The target is the Na+-translocating membrane potential-generating system MpsC domain-containing protein from Bacillaceae.

Target sequence: MEPISKKKIATLYTQISQEIFNVGVNTQKIDIIDNKILILAQSKRMPALEALSEEYRELVMSLDAALSTKYKKMLKQKVELLFDIQVTSLFRDYDPVTENSCTVICFK

Starting minibinder sequence: MAKELKILLNLAKMAGKEDDSYLALATAQVAVAYIKKYGITSKHLEENNLSKKDKELVKELIKVVENGVDVNIAIKRLKKIVNQ

Predicted structure:
């Protein structure tokens, strides 16, 4: 069983971001507070979504939701396997204006 | 052909490989909007380095734009191309 590590979380987060969004992560700040993992990260808006963001807003938001859902599933599965923990809740949001994301993993 | 379209095609392939209907539909809708916004036609496919499968996917998406076909109908054909 792996102890929970900021470095390993950062690696998983970056790997999933590249796999799903085909973008890198510019910065990450990870805090572990009790039974919660907080990930604040900055990464570029996916170029295809950036190109359409003003004119096709509803479609872009729909794809964002689908990608977020898939990202959360992959992150939950990898974190549970790597650290042998049970994720009870996972929250994620991305602000395309500032290019910042927030992810909170609640576990037991 | 722009980097953006290639990214969308990669998402479509991931969705088809993993049988993720939600991602597949959302990706197809955005790809159609992209093709429509930038006026992408079959002529544009002649000069880029897209794979044979990628070109086949784009041709199906262009048909949706040109013929006004329901994306839900096109998604079945797109999934077959992805998984062939």
């Amino acid at each position: 069983m792996e102890p929970i590590s900021k470095k390993k979380i950062a690696t998983l987060y970056t790997q999933i971001s590249q796999e799903i969004f085909n973008v890198g992560v510019n910065t990450q700040k990870i805090d572990i507070i009790d039974n919660k993992i907080l990930i604040l990260a900055q990464s570029k808006r996916m170029p295809a979504l950036e190109a359409l963001s003003e004119e096709y807003r509803e479609l872009v938001m729909s794809l964002d939701a689908a990608l977020s859902t898939k990202y959360k599933k992959m992150l939950k599965q990898k974190v549970e396997l790597l650290f042998d923990i049970q994720v009870t809740s996972l929250f994620r949001d991305y602000d395309p204006v500032t290019e910042n994301s927030c992810t909170v993993i609640c576990f037991k | 052909m722009a980097k953006e379209l290639k990214i969308l095609l990669n998402l479509a392939k991931m969705a088809g490989k993993e049988d993720d209907s939600y991602l597949a539909l959302a990706t197809a809708q955005v790809a159609v909007a992209y093709i429509k916004k930038y006026g992408i036609t079959s002529k544009h496919l002649e000069e880029n380095n897209l794979s044979k499968k990628d070109k086949e996917l784009v041709k199906e998406l262009i048909k949706v734009v040109e013929n006004g076909v329901d994306v839900n109908i096109a998604i079945k054909r797109l999934k077959k191309i992805v998984n062939q």

All structures and changes in binding described here come from computation, not from measurement.

What happens if we swap the binder's tyrosine 22 to lysine? The tyrosine sits in helix 2, where it rests against the target's Ala65 and Ala66.

Result: The swap is expected to enhance affinity greatly, and this variant becomes the running best. Lys22 makes no lasting contact, but the binder shifts. Its Ile7 and Leu11 gain the target's Ala48, and its Met14 gains Met46, while its Glu4 leaves Pro47 and Ala48 and its Ile7 leaves Met46. The benefit probably comes from removing a ring that held the binder in a less favorable position.

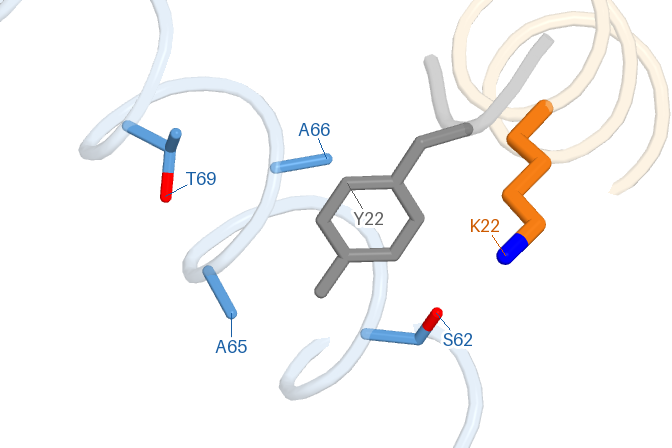
Tyrosine 22 to lysine, with the old side chain in gray, the new one in orange and the target's Ser62, Ala65, Ala66 and Thr69 in blue. Throughout, dashed lines are the polar contacts of just the one model drawn; the text goes by what most predictions agree on, which may be fewer bonds.

With Lys22 in place, what about tyrosine 34 to proline? This tyrosine, farther along binder helix 2, lies against the target's Ala48 and Ala51.

Result: This is a far poorer predicted binder, and the swap is dropped. The variant cannot be placed reliably on the target. Proline lacks the backbone hydrogen that helical hydrogen bonding needs, so it likely distorts helix 2 as well as removing the ring's contacts.

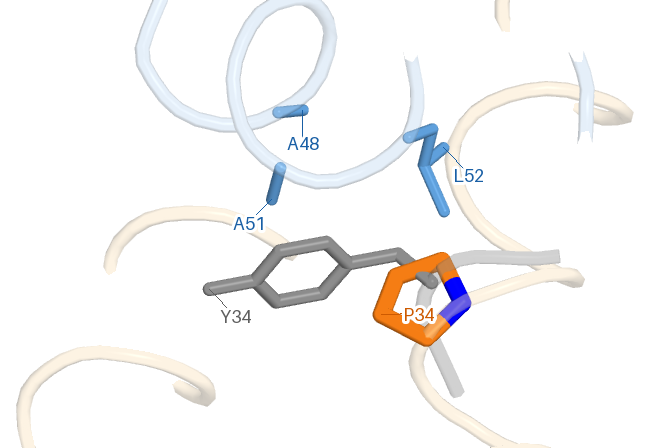
Tyrosine 34 to proline, overlaid on the earlier design's pose, with the target's Ala48, Ala51 and Leu52.

Suppose we combine lysine 3 to arginine, in helix 1, with lysine 22 back to tyrosine? Neither binder lysine keeps a regular contact with the target.

Result: The pair is expected to reduce affinity, so both lysines stay. Arg3 only grazes the target's Pro47, while Tyr22 returns to the target's Ala65 and Ala66. The binder shifts again, reversing the helix 1 gains and losses of the first variant. That points to the tyrosine, although an effect of Arg3 cannot be excluded.

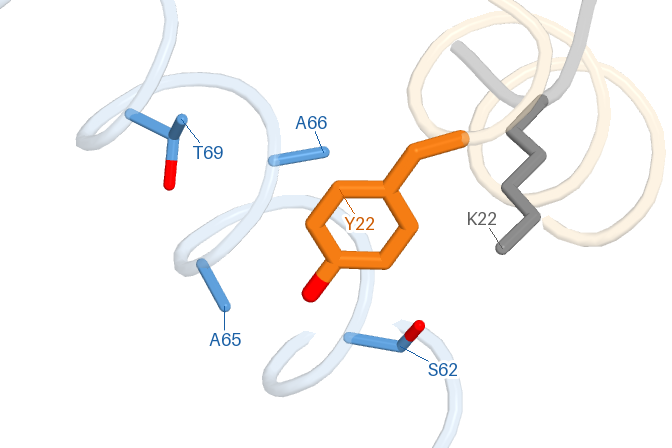
Lysine 22 to tyrosine, beside the target's Ser62, Ala65, Ala66 and Thr69.

What would you expect from threonine 27 to isoleucine? From binder helix 2, the threonine just brushes the target's Leu63.

Result: Predicted affinity is essentially unchanged, and the running best stands. Ile27 does settle against Leu63, as a larger, nonpolar side chain might, but that contact seems to add little by itself.

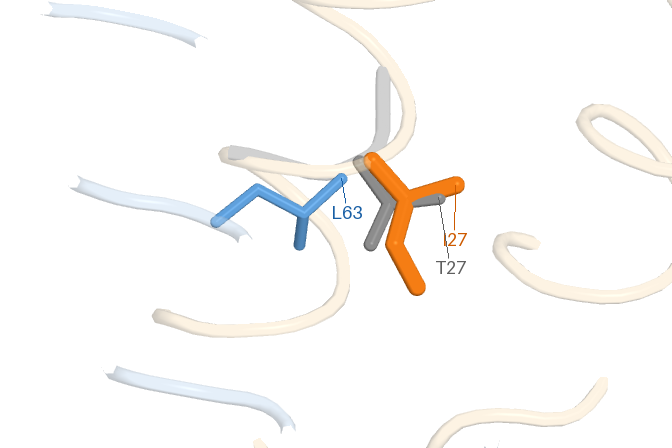
Threonine 27 to isoleucine, with the target's Leu63.

How does the design respond to tyrosine 38 to leucine? This ring, late in binder helix 2, leans on the target's Ala51.

Result: The variant is neither a better nor a poorer predicted binder, and Tyr38 stays. Leu38 has no consistent partner. The binder's Lys37 now presses on the target's Ala51 and gives up its packing against Glu55, so it may be covering for the missing ring.

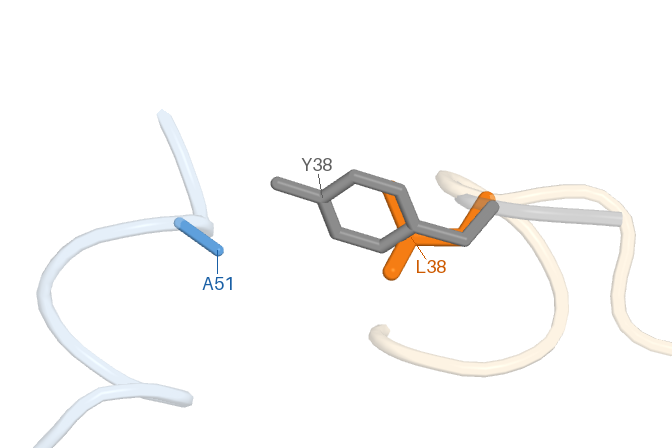
Tyrosine 38 to leucine, with the target's Ala51.

What if alanine 26 to leucine comes together with threonine 27 to isoleucine? These neighbors in binder helix 2 both face the target's Leu63, the alanine resting on it and the threonine hardly reaching it.

Result: We get a better predicted binder, and both swaps pass into the running best. Leu26 contacts the target's Ser62 as well as Leu63, and Ile27 closes onto Leu63. Since Ile27 alone made no clear difference, the leucine is the likelier source of the gain, perhaps by burying more of the target helix than alanine can.

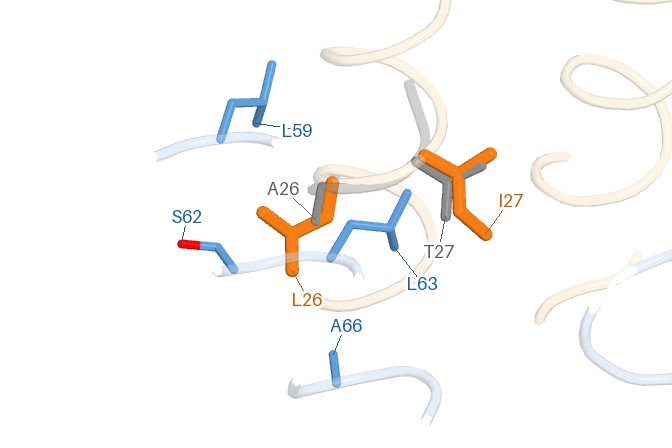
Alanine 26 to leucine and threonine 27 to isoleucine, facing the target's Leu59, Ser62, Leu63 and Ala66.

Does side-chain shape matter here, if we swap leucine 26 to isoleucine? The binder's leucine currently spans the target's Ser62 and Leu63.

Result: Expected affinity holds about level, and Leu26 is retained. Ile26 reaches the same target residues, though the binder's Ile27 loses its hold on Leu63. Nonpolar bulk at position 26 appears to count for more than where the side chain branches.

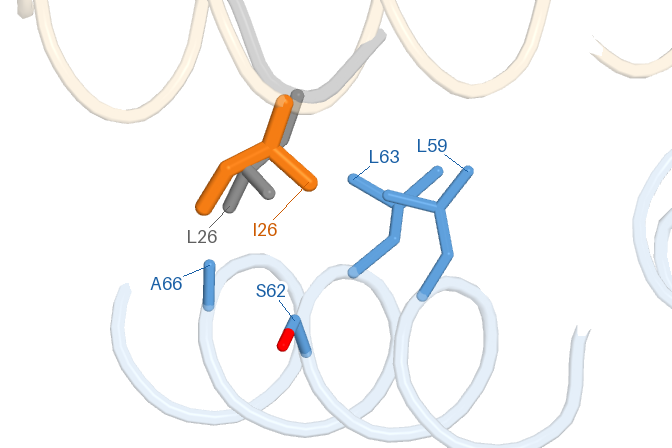
Leucine 26 to isoleucine, with the target's Leu59, Ser62, Leu63 and Ala66.

What follows from isoleucine 7 to leucine plus glutamine 29 to isoleucine? Ile7, in binder helix 1, sits on the target's Pro47 and Ala48, and Gln29, in helix 2, lies along the target's Leu59.

Result: Together the swaps are expected to reduce affinity, and neither is kept. Leu7 holds Pro47 but loses Ala48, while Ile29 still meets Leu59. Elsewhere, the binder's Ile27, Val30 and Ala33 part from the target's Leu63, Leu49 and Leu52, respectively. The nonpolar fit seems to loosen broadly, but we cannot tell which swap is responsible.

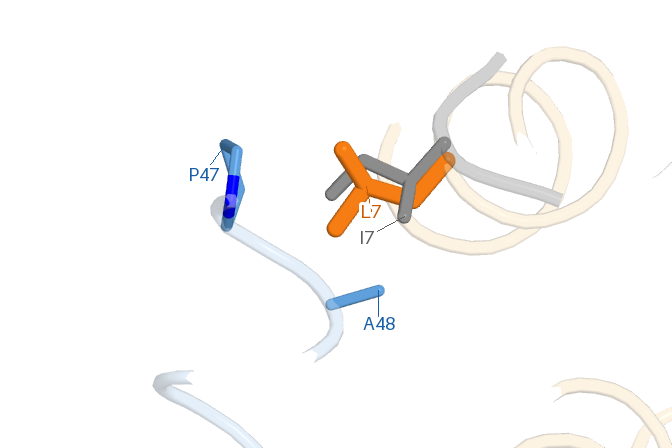
Isoleucine 7 to leucine, next to the target's Pro47 and Ala48.

Where do we land with leucine 26 back to alanine and tyrosine 34 to phenylalanine? In the running best, Leu26 touches the target's Ser62 and Leu63, and Tyr34 covers the target's Ala48, Ala51 and Leu52.

Result: This variant is a poorer predicted binder and is set aside. Phe34 keeps all the tyrosine's partners, whereas Ala26 only skims the target's Leu59 and Leu63. Lost bulk at position 26 would fit the earlier gain there, though the loss of the tyrosine hydroxyl is not tested separately.

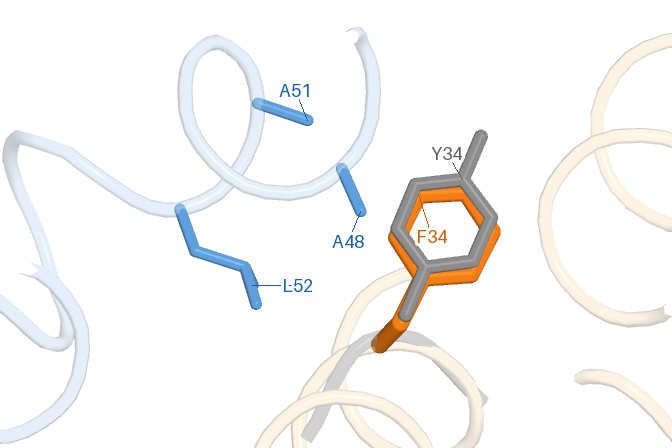
Tyrosine 34 to phenylalanine, with the target's Ala48, Ala51 and Leu52.

And histidine 44 to asparagine? The histidine belongs to binder helix 3 and has no persistent contact with the target.

Result: No real change in affinity is predicted, and His44 remains. Asn44 also stays clear of the target, which probably explains why exchanging these polar side chains matters so little.

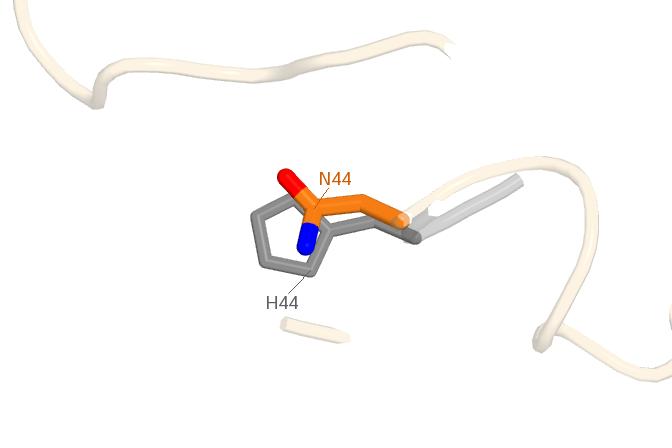
Histidine 44 to asparagine, with no target residue near enough to show.

How would alanine 33 to tryptophan fare alongside lysine 37 to alanine? Both are in binder helix 2. Ala33 nestles against the target's Leu52 and Tyr56. Lys37 lies against the target's Leu52 and Glu55, forms a salt bridge with that glutamate and hydrogen-bonds to the backbone of Ala51.

Result: The combination is expected to reduce affinity sharply and is discarded. No dependable bound arrangement emerges, so there are no new contacts to read. Tryptophan may be too large for the space at 33, and alanine cannot supply the lysine's polar links. Either or both could explain the loss.

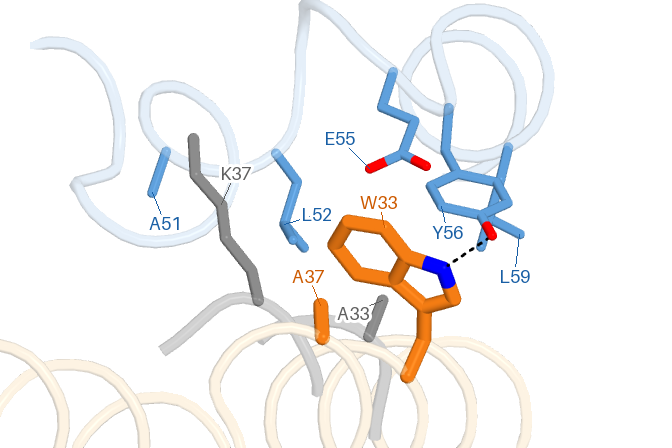
Alanine 33 to tryptophan and lysine 37 to alanine, with the target's Ala51, Leu52, Glu55, Tyr56 and Leu59.

What do you make of asparagine 10 to glutamine with lysine 36 to methionine? Asn10, in binder helix 1, lightly touches the target's Asn22, and Lys36, in helix 2, grazes the target's Tyr56.

Result: The variant is a comparable predicted binder, leaving the running best in place. The longer Gln10 forms a hydrogen bond with Asn22, while Met36 remains at the fringe of Tyr56. A hydrogen bond at the rim may gain little because it replaces bonds to water.

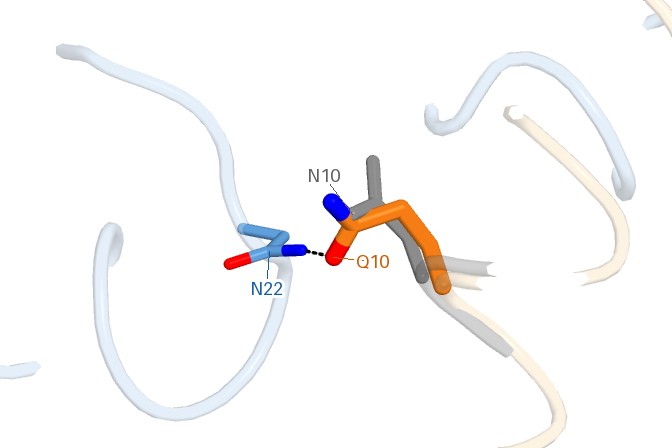
Asparagine 10 to glutamine, with the target's Asn22.

What happens when valine 30 to tryptophan is paired with lysine 37 to alanine? Val30, midway along binder helix 2, sits among the target's Leu49, Leu59 and Leu63. Lys37 makes its links to the target's Ala51, Leu52 and Glu55.

Result: A much poorer predicted binder comes out, and neither swap goes forward. The prediction fails to settle on a trustworthy complex. Tryptophan could well crowd the leucines, but both tryptophan variants also lack Lys37, so crowding cannot be separated from the loss of its salt bridge and hydrogen bond.

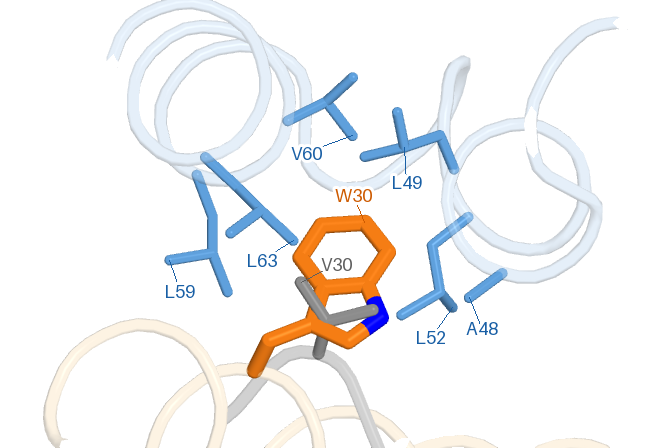
Valine 30 to tryptophan, with the target's Ala48, Leu49, Leu52, Leu59, Val60 and Leu63.

How about serine 21 to aspartate, with isoleucine 27 back to threonine? Ser21, early in binder helix 2, has no stable partner, while Ile27 rests on the target's Leu63.

Result: Affinity is expected to stay much the same, so Ser21 and Ile27 remain. Asp21 finds no partner either, and Thr27 scarcely reaches Leu63, while the binder's Leu23 picks up the target's Ala66 and Lys70. This again suggests a minor role for Ile27, although the Leu23 contacts could be compensating.

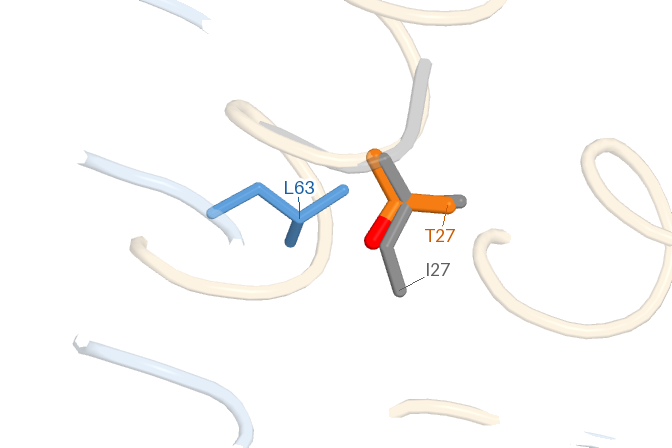
Isoleucine 27 to threonine, beside the target's Leu63.

What does tyrosine 34 to leucine do? The binder's aromatic ring, remember, lies across the target's Ala48, Ala51 and Leu52.

Result: As a predicted binder, the variant is on a par with the running best and does not replace it. Leu34 keeps Ala48 and Leu52 but misses Ala51. The binder's Val30 trades the target's Leu49 for Leu52, and its Ile27 slips off Leu63. Apparently a nonpolar side chain that suits a helix can serve here without being aromatic.

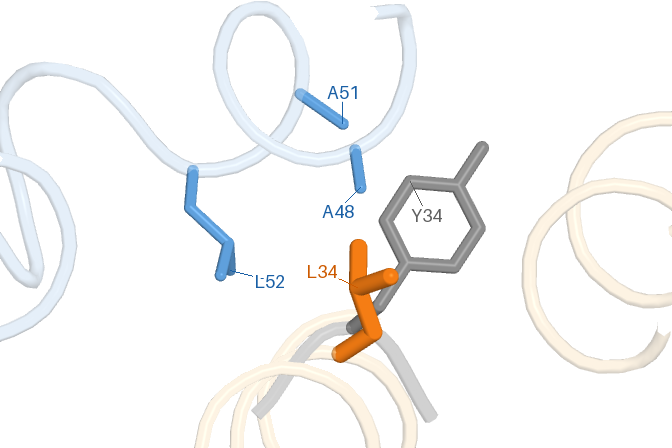
Tyrosine 34 to leucine, with the target's Ala48, Ala51 and Leu52.

What if we take methionine 14 to isoleucine together with tyrosine 34 to methionine? Met14, in binder helix 1, meets Met46 in a target loop, and Tyr34 covers the target's Ala48, Ala51 and Leu52.

Result: These swaps are expected to reduce affinity, and both are left behind. Ile14 makes only glancing contact with the target's Ile20 and Met46, while Met34 keeps Ala48 and Leu52. The binder's Val30 again moves from Leu49 to Leu52, and its Lys37 loses both packing and salt bridge with the target's Glu55. Weaker contact at Met46 and the broken salt bridge are plausible causes, but neither swap is isolated.

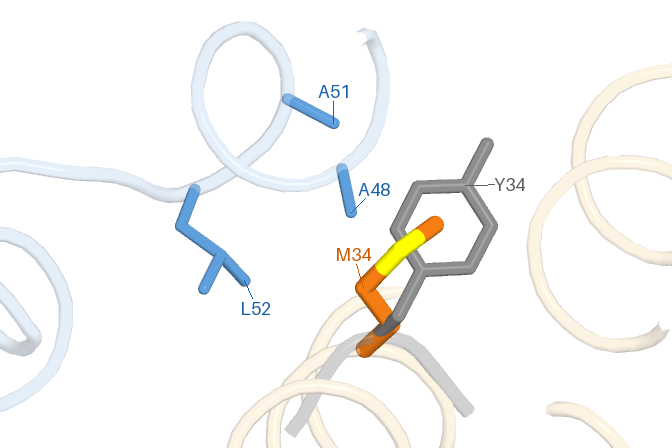
Tyrosine 34 to methionine, with the target's Ala48, Ala51 and Leu52.

What difference does one extra carbon make, in valine 30 to isoleucine? The binder's valine touches the target's Leu49, Leu59 and Leu63.

Result: Predicted affinity hardly moves, and Val30 stays. Ile30 keeps those partners and adds the target's Leu52 and Val60. There seems to be room for a slightly larger side chain, but the contacts do not explain why filling it brings no gain.

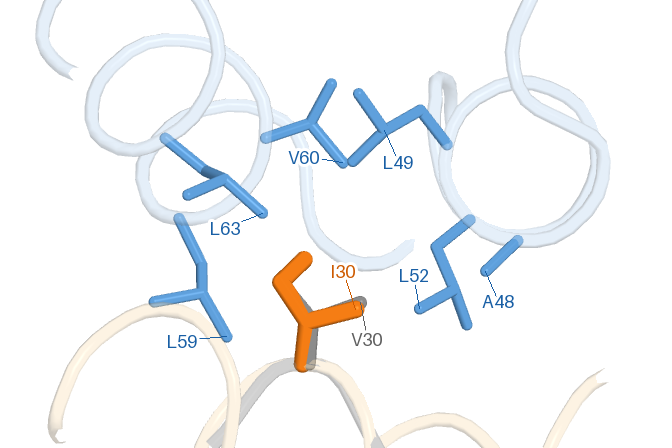
Valine 30 to isoleucine, among the target's Ala48, Leu49, Leu52, Leu59, Val60 and Leu63.

The best design overall carries tyrosine 22 to lysine, alanine 26 to leucine and threonine 27 to isoleucine. It is a far better predicted binder than the start, and its interface is modelled with confidence.

Final sequence: MAKELKILLNLAKMAGKEDDSKLALLIAQVAVAYIKKYGITSKHLEENNLSKKDKELVKELIKVVENGVDVNIAIKRLKKIVNQ

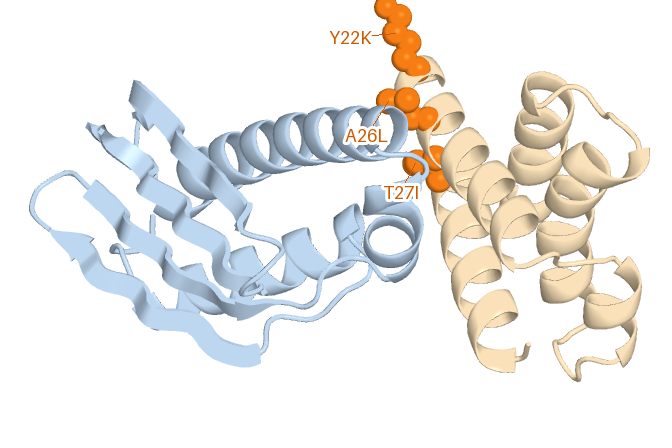
The whole final complex, with the target in pale blue, the binder in pale orange and side chains that differ from the start as orange spheres.

So what does this target want from a binder? The predictions favor a largely nonpolar helix face laid over the target's Leu49, Leu52, Leu59 and Leu63. On the binder, that means leucine or isoleucine at 26, valine or isoleucine at 30, and tyrosine or leucine at 34, with the small Ala33 between them. The best design also keeps Lys37 paired with the target's Glu55, Gln29 on Leu59, and Ile7, Leu11 and Met14 along the target's stretch from Met46 to Ala48, although none of these is tested alone. Binder positions 27, 38 and 44 tolerate the alternatives tried.

The predictions argue against tyrosine at binder position 22, where lysine appears to allow a better fit, against proline at 34, and probably against alanine at 26. They also strongly disfavor tryptophan at 30 or 33 combined with the loss of Lys37. Overall, they favor well-seated helices with medium-sized nonpolar side chains on the target's leucines, and an added contact does not by itself improve predicted affinity.